Mutational analysis of a nanobody designed against a DUF3223 protein

The target was a DUF3223 domain-containing protein from Corynebacterium: MTYHVGGIDFPTKKAATEHARSVLYRWPPKLPIHGPDAVFIRDLLTHHPFAEDKIGGGVHTVFIDFGDYGHRHFNVRRVDGTVDNFSIKQCVGALIESEGVA

The starting nanobody, numbered sequentially rather than by an antibody scheme, was: EVQLVESGGGLVQAGGSLRLSCAASGFTVSRGYMYWYRQAPGKEREWVAAIDLDGSTYYADSVKGRFTISRDNSKNTVYLQMNSLKPEDTAVYYCNVGLERVPVGGGYYWGQGTQVTVSS

Computed backbone of the complex, before any changes:
């Protein structure tokens, strides 16, 4: 029983959260996230309860910025240039376990 | 073929300085997001400095005021000037580029790294 996000299998939601937090601190703020981390964070965003609103017309980039109280948060820049933030907690909380199928 | 080749690493006394170079080929450095990362033994790779397309620079808190990233477009090269070096700066330093290409996860390349060792 695992949670699948961005090509990575996690045994628990805690493990997925820890991975997302490692990405949050692995990249400089303001600049796009690239590579496998971008694939992971974009897929994680699709699980957000309000993913349709966050994504809008499409994701251009994902990046890190500072929210209230100076904490790092993920942000999406949409293809139309607008931005919004999204929480790791809401995305991971909505993950559904992967099921084995024949 | 995109290549990044780091040089300028070595052994230095604490308080000393080094300048790392990252020579790029296969792309123009002003069209990529350029980064320096480092990895100490037994630790995860961490970002150190970055330079945006417009030349804006960003630094990890642990190196602010001591390290300077710069870009020389005529040499297609990015530099990391490291001053006031500390033993905790000991690591393999990697140059990295993120290019905005059509496939997500593509356009992301690493150099092979250069060792920096800071003795106390």
């Amino acid at each position: 029983m695992t949670y699948h996000v961005g090509g990575i299998d996690f045994p628990t939601k805690k493990a997925a959260t820890e991975h997302a937090r490692s990405v949050l601190y692995r990249w400089p703020p303001k600049l796009p996230i690239h590579g496998p981390d971008a694939v992971f964070i974009r897929d994680l965003l699709t699980h957000h309860p309000f993913a349709e609103d966050k994504i809008g017309g499409g994701v251009h980039t994902v990046f890190i910025d500072f929210g209230d109280y100076g904490h790092r948060h993920f942000n999406v820049r949409r293809v139309d240039g607008t931005v919004d933030n999204f929480s790791i907690k809401q995305c991971v909380g909505a993950l559904i376990e992967s099921e084995g199928v024949a | 073929e995109v290549q990044l080749v780091e040089s300028g690493g070595g052994l230095v006394q604490a308080g000393g300085s080094l300048r790392l170079s990252c020579a790029a080929s296969g792309f123009t450095v002003s069209r990529g997001y350029m980064y320096w990362y480092r990895q100490a033994p037994g630790k995860e790779r961490e970002w150190v400095a970055a330079i945006d397309l417009d030349g804006s620079t960003y630094y990890a808190d642990s190196v602010k005021g001591r390290f300077t990233i710069s870009r020389d477009n005529s040499k297609n090269t990015v530099y990391l000037q490291m001053n006031s070096l500390k033993p905790e700066d000991t690591a393999v330093y990697y140059c990295n580029v993120g290019l905005e290409r059509v496939p997500v996860g593509g356009g992301y390349y690493w150099g092979q790294g250069t060792q920096v060792t800071v003795s106390s």

All structures and effects on binding were predicted computationally, and none was measured.

The first design changed the binder's Asp52 to Tyr and Glu100 to Tyr, and was flagged for a large predicted loss of affinity. Asp52 in CDR2 had rested against target Leu31, while Glu100 in CDR3 had grazed target Pro32, His60 and Thr61. Two bulky rings may have crowded the interface, but the variant could not be placed reliably. The starting nanobody remained the template for further mutation.

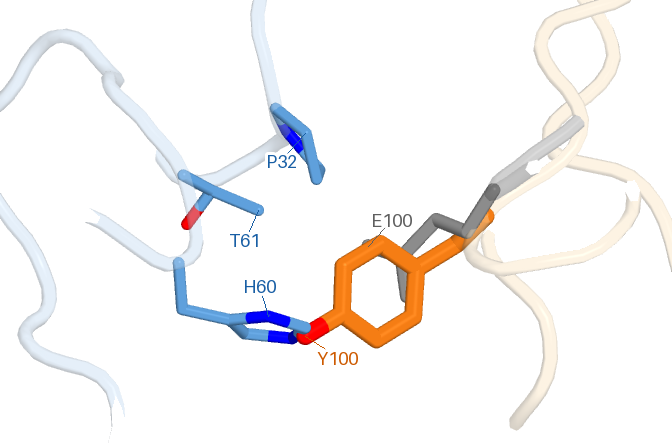
Glu100 to Tyr is overlaid on the earlier pose, with the old side chain gray, the new one orange and target Pro32, His60 and Thr61 blue. Throughout, dashed lines are the polar contacts of just the one model drawn; a bond that most other predictions lack is treated as absent in the text.

In the variant with Tyr33 to Phe and Tyr58 to Arg, modelled binding was weaker than in the template. Tyr33 in CDR1 had covered target Leu31, Pro32 and His34, and Tyr58 in CDR2 had lain against target Lys30 and Leu31. The new pose was uncertain, though losing a hydroxyl or placing a positive charge near lysine could have contributed.

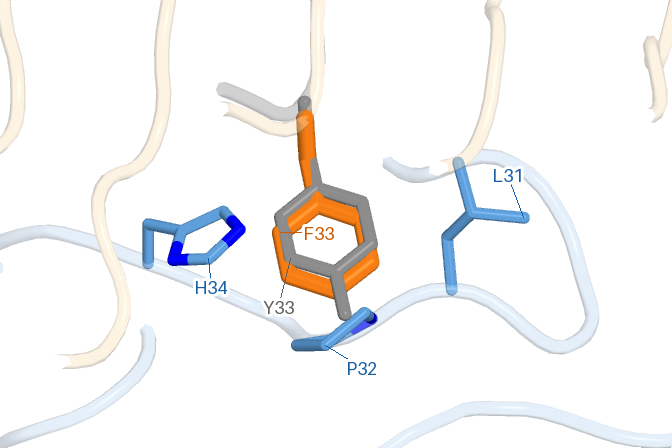
Tyr33 to Phe is shown with target Leu31, Pro32 and His34.

Once the binder acquired Tyr33 to Ser and Val104 to Leu, the complex was predicted to be far less stable. No dependable pose emerged. Serine presumably could not replace the ring's broad contact, and leucine may have fitted poorly where Val104 in CDR3 had met the target's helical Ala38, Val39 and Arg42.

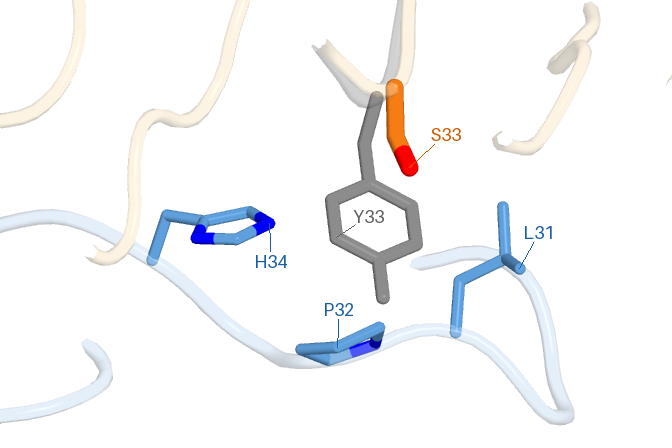
Tyr33 to Ser is overlaid on the earlier pose beside target Leu31, Pro32 and His34.

Carrying Gly105 to Thr and Tyr108 to Ile in CDR3, the nanobody was expected to bind more weakly than the template. Threonine settled against target Val39, but the binder's Val104 lost target Ala38 and Val39. Isoleucine kept the tyrosine's contacts with target Trp27, His34 and Gly35 but missed Pro36, suggesting that it spanned this surface less well.

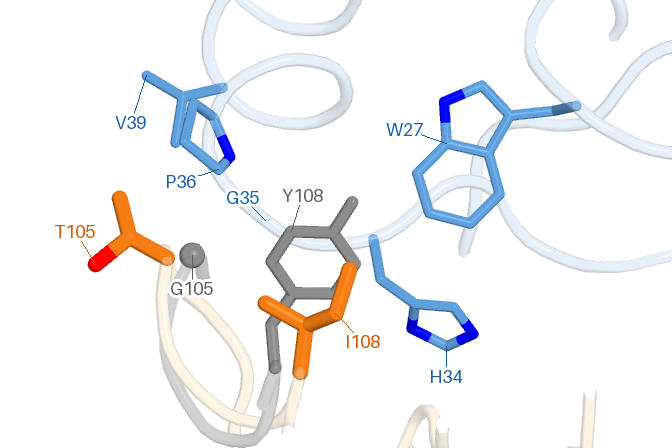
Tyr108 to Ile and Gly105 to Thr are shown with target Trp27, His34, Pro36 and Val39.

The pairing of Ala50 to Ile and Tyr108 to His was flagged for a steep fall in computed affinity. Ala50 in CDR2 had sat against target Pro28, perhaps leaving little room for a branched side chain, and histidine offered a smaller, more polar ring than tyrosine. Without a trustworthy pose, both explanations remained tentative.

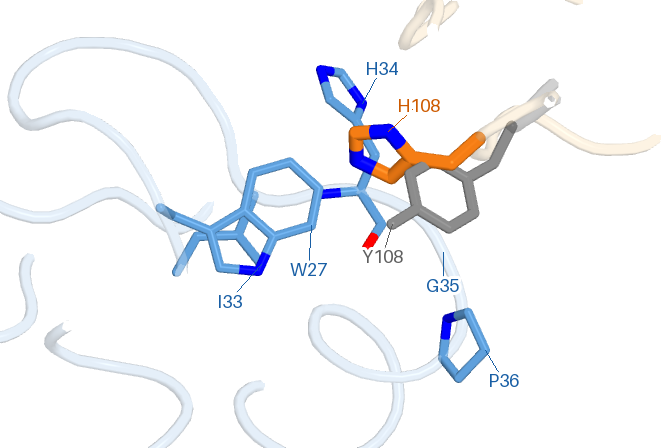
Tyr108 to His is overlaid on the earlier pose beside target Trp27, His34, Gly35 and Pro36.

In the design with Tyr58 to Asp and Val104 to Leu, predicted binding was much weaker. Its position on the target was unresolved. A short carboxylate was probably a poor substitute for the ring against the hydrocarbon portions of target Lys30 and Leu31, although the leucine could also have been responsible.

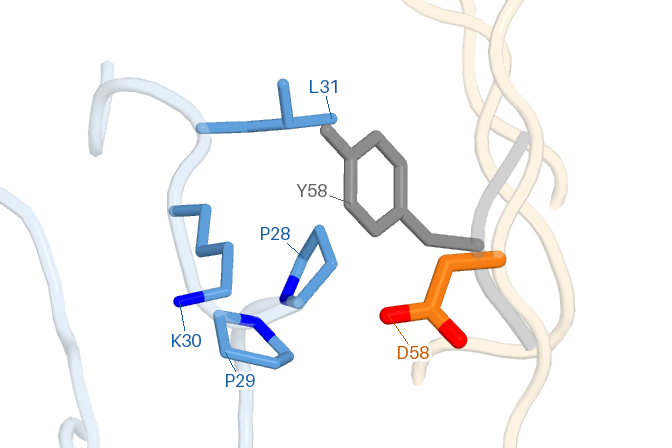
Tyr58 to Asp is shown with target Pro28, Pro29, Lys30 and Leu31.

With Glu100 to Tyr and Tyr108 to Met, the complex was expected to be far less stable. Flexible methionine may have been unable to reproduce the flat ring's fit between target Trp27 and Pro36, or the new tyrosine may have crowded target Pro32. The pose was too uncertain to tell.

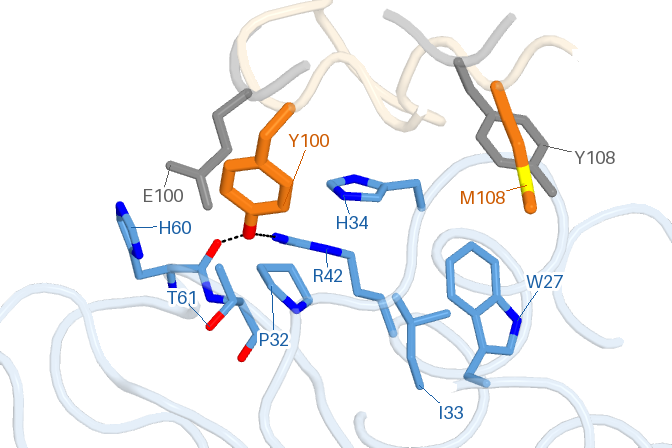
Tyr108 to Met and Glu100 to Tyr are shown with target Trp27, Pro32, His34 and His60.

Carrying Asp52 to Ser and Arg101 to Asp, the nanobody was predicted to bind more strongly than the template. Serine only brushed target Leu31, the binder's Ala50 lost target Pro28, and position 101 in CDR3 made no lasting contact before or after. The contacts therefore did not explain the gain. Both mutations entered the template.

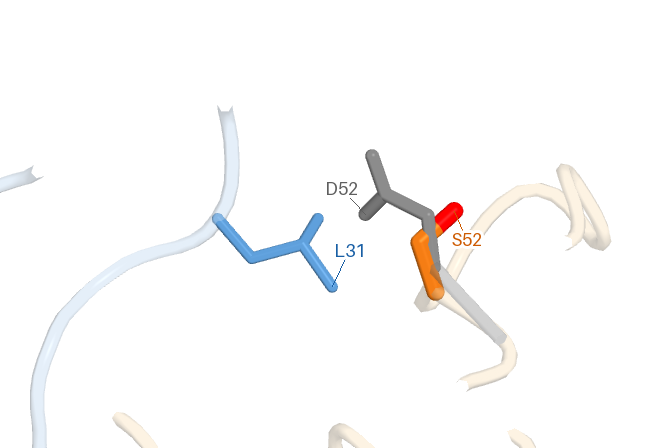
Asp52 to Ser is shown with target Leu31.

Glu100 to Asp with Val102 to Pro was flagged for a large predicted loss of affinity. The aspartate hydrogen-bonded to target His34, and the binder's Trp47 gained contact with target Trp27, but its Val104 lost target Val39. Proline restricts the backbone and may have distorted CDR3 enough to outweigh the new contacts.

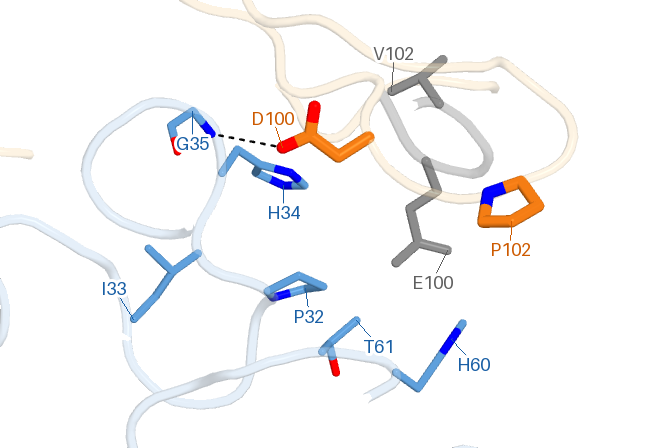
Glu100 to Asp and Val102 to Pro are shown with target Pro32, His34, His60 and Thr61.

In the variant with Val102 to Pro and Val104 to Pro, modelled binding was weaker. Position 102 still had no steady partner, while Pro104 merely skimmed target Val39, where valine had engaged Ala38, Val39 and Arg42. A looser hold on this target helix was a plausible cause.

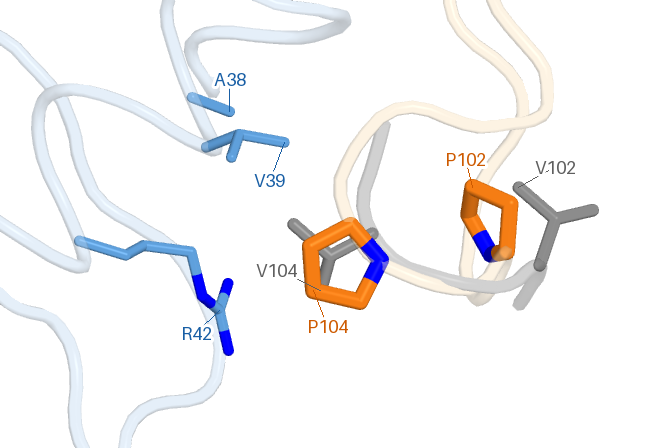
Val104 to Pro and Val102 to Pro are shown with target Ala38, Val39 and Arg42.

When the binder acquired Asn96 to Leu and Glu100 to Asp, the complex was predicted to be far more stable. At the base of CDR3, Asn96 had made no persistent contact, whereas leucine lay against target Trp27, a natural partner for a hydrophobic side chain. Asp100 only grazed target Pro32, His34 and Thr61. The contacts pointed to leucine, although its effect was not isolated. This design became the template.

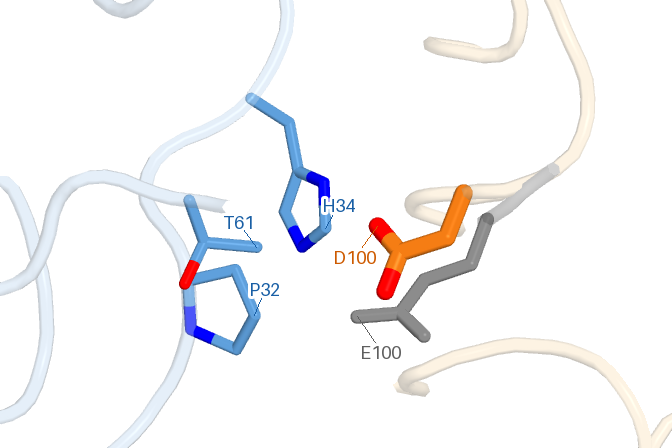
Glu100 to Asp is shown with target Pro32, His34 and Thr61.

Carrying Val104 to Pro and Gly105 to Leu, the nanobody was expected to be a weaker binder. Valine's packing against the target helix gave way to glancing contacts with Gly35 and Val39, and the leucine found no stable partner. Proline may have turned this stretch of the loop away from the surface.

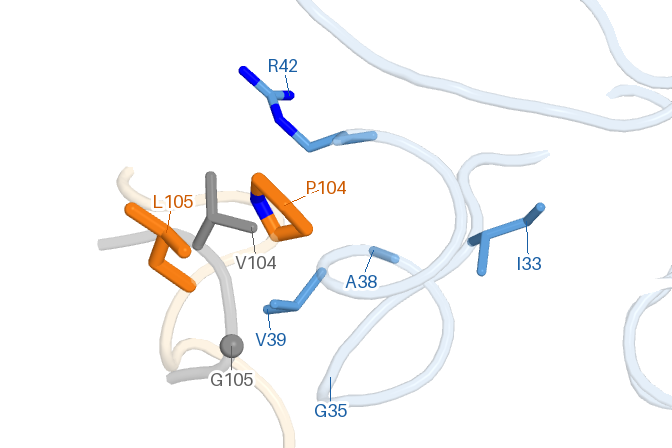
Val104 to Pro and Gly105 to Leu are shown with target Gly35, Ala38, Val39 and Arg42.

Gly105 to Leu with Gly106 to Tyr was flagged for a predicted gain in affinity. With Val104 retained, leucine covered target Gly35, Pro36 and Val39, a nonpolar patch that glycine had scarcely reached. The binder's Asp100 also gained target Thr61, and its Val104 gained target Gly35. Tyr106 made no steady contact but may have helped shape the loop. Both mutations were carried into the template.

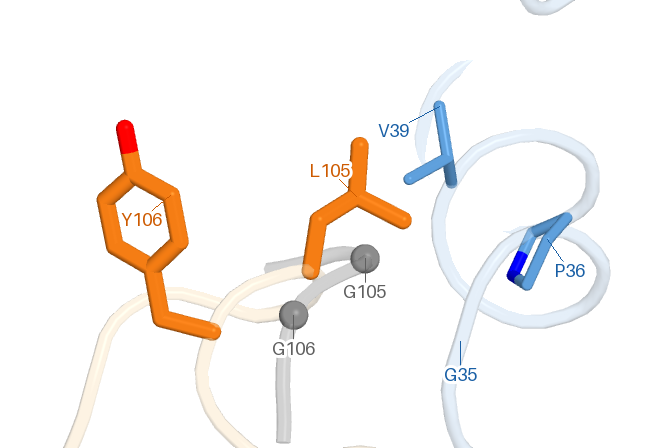
Gly105 to Leu and Gly106 to Tyr are shown with target Gly35, Pro36 and Val39.

In the design applying Val102 to Pro and Val104 to Pro to this template, computed binding was weaker. Neither proline engaged the target, so Val104's contacts with target Gly35, Val39 and Arg42 disappeared, as did that of the binder's Asp100 with target Thr61. The stiffened loop apparently could not follow the surface.

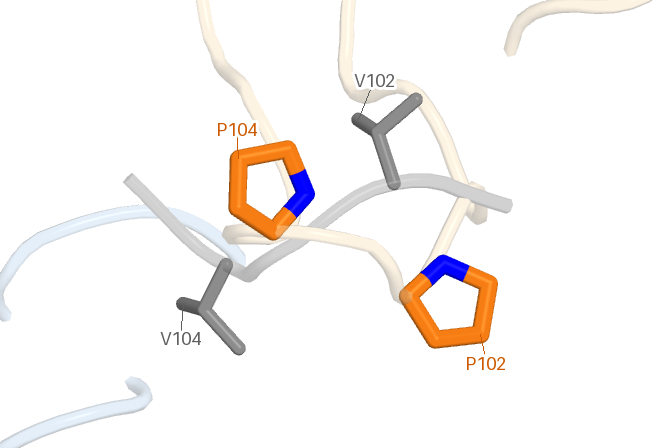
Val104 to Pro and Val102 to Pro are shown with the old binder overlaid on the new pose.

With Arg31 to Asn and Val102 to Pro, the complex was predicted to be less stable. Position 31 in CDR1 had no regular partner in either form. Pro102 reached target His60, but the binder's Asp100 lost target Thr61 and its Val104 lost target Gly35 and Val39, suggesting an unfavorable shift of CDR3.

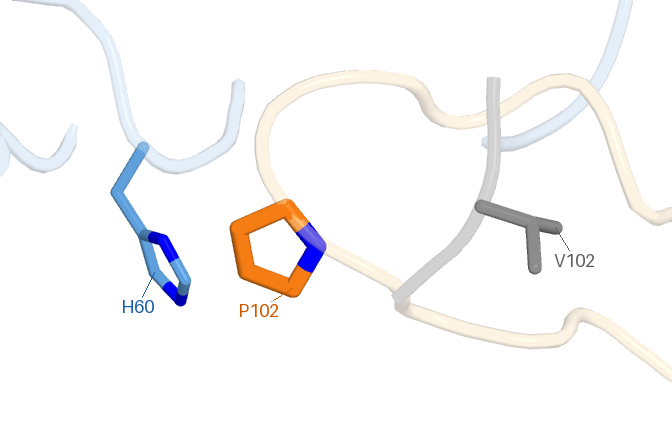
Val102 to Pro is shown beside target His60, with the old binder overlaid on the new pose.

Carrying the reversions Leu96 to Asn and Leu105 to Gly, the nanobody was expected to bind far more weakly. Position 96 lost target Trp27, and position 105 kept only faint contact with target Gly35 and Val39. The binder's Asp100 and Val104 also lost target Thr61 and Gly35, respectively. This supported the leucines as a pair without separating their contributions.

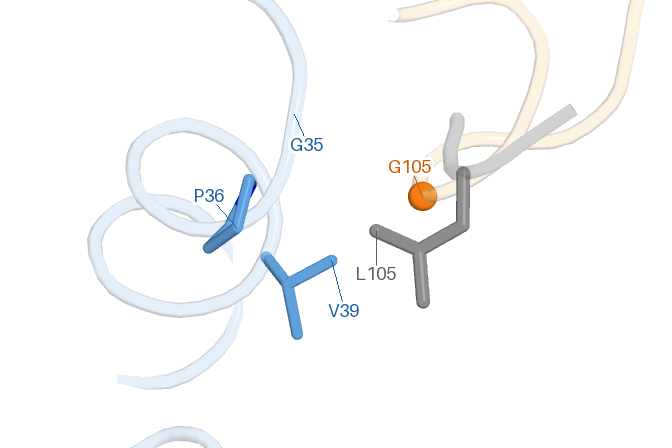
Leu105 to Gly is shown with target Gly35, Pro36 and Val39.

In the variant with Ser52 to Asp and Val104 to Pro, predicted binding was about as strong as in the template, which was retained. Aspartate restored packing against target Leu31, although the binder's Asp100 lost target Thr61. Here proline formed a backbone hydrogen bond with target Gly35 and lay against Gly35, Ala38, Val39 and Arg42, which may explain why it was tolerated.

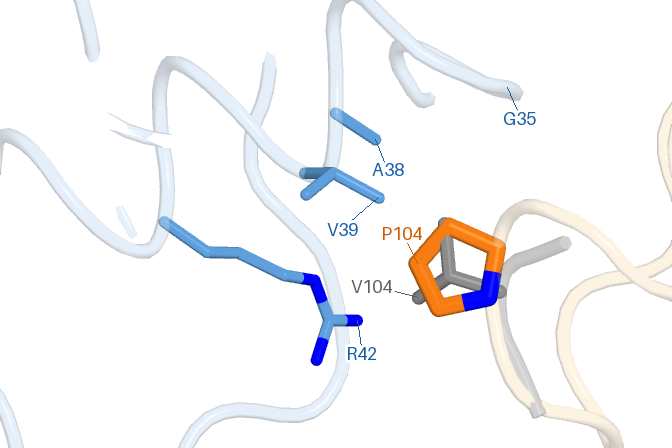
Val104 to Pro is shown with target Gly35, Ala38, Val39 and Arg42.

Once the binder acquired Ser52 to Pro and Tyr108 to His, the modelled complex was far less stable. Proline met target Leu31, but histidine fell short of target Trp27. The binder's Tyr58, Asp100 and Val104 also lost target Lys30, Thr61 and Arg42, respectively, suggesting that both CDR2 and CDR3 were disturbed.

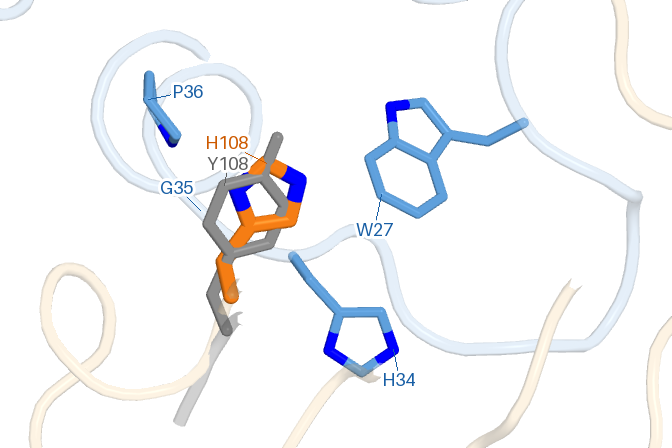
Tyr108 to His is shown with target Trp27, His34, Gly35 and Pro36.

Arg31 to Asn with Val104 to Pro was flagged for a predicted loss of affinity. Position 31 remained unengaged. Proline again made a backbone hydrogen bond to target Gly35 and met Ala38 and Arg42, but missed Val39, while the binder's Asp100 lost target Thr61. The hydrogen bond seemed insufficient to replace that packing.

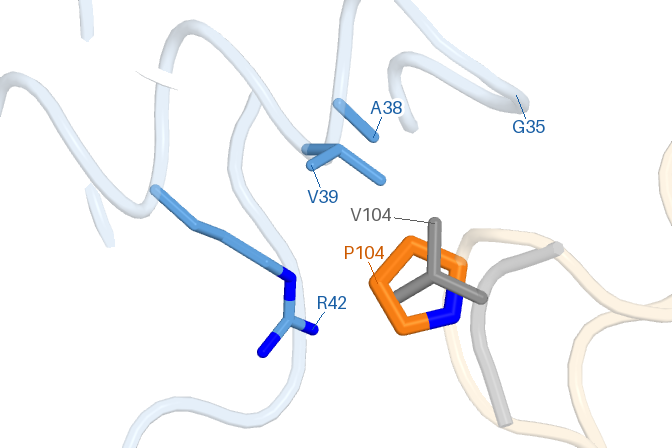
Val104 to Pro is drawn beside target Gly35, Ala38, Val39 and Arg42.

The best design combined Asp52 to Ser, Asn96 to Leu, Glu100 to Asp, Arg101 to Asp, Gly105 to Leu and Gly106 to Tyr. It had a confidently modelled interface and was predicted to bind far better than the starting nanobody. Its sequence was: EVQLVESGGGLVQAGGSLRLSCAASGFTVSRGYMYWYRQAPGKEREWVAAISLDGSTYYADSVKGRFTISRDNSKNTVYLQMNSLKPEDTAVYYCLVGLDDVPVLYGYYWGQGTQVTVSS

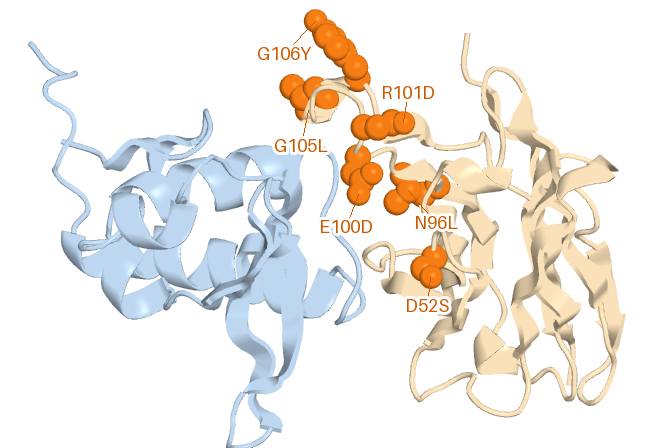
The final complex is shown with the target pale blue, the binder pale orange and side chains that differ from the start as orange spheres.

Overall, the predictions favored aromatic and aliphatic coverage of the target from Arg26 to Arg42. The binder's Tyr33 and Tyr58 lay around target Leu31, Trp47 met target Pro28, and Tyr108 stretched from target Trp27 to Pro36. Two binder tyrosines that were never varied supplied hydrogen bonds, Tyr35 to target His34 and the Pro32 backbone, and Tyr37 to the backbone of target Arg26. In CDR3, the favored arrangement placed Leu96 against target Trp27, Val104 and Leu105 around target Val39, and the short Asp100 beside target Thr61.

The predictions disfavored designs that replaced the binder's tyrosines at 33, 58 or 108, or introduced tyrosine at 100, proline at 102 or leucine at 104. Proline at 104 was tolerated only in the design where it still packed against target Val39. Because every design paired two mutations, these preferences for individual positions remained inferences.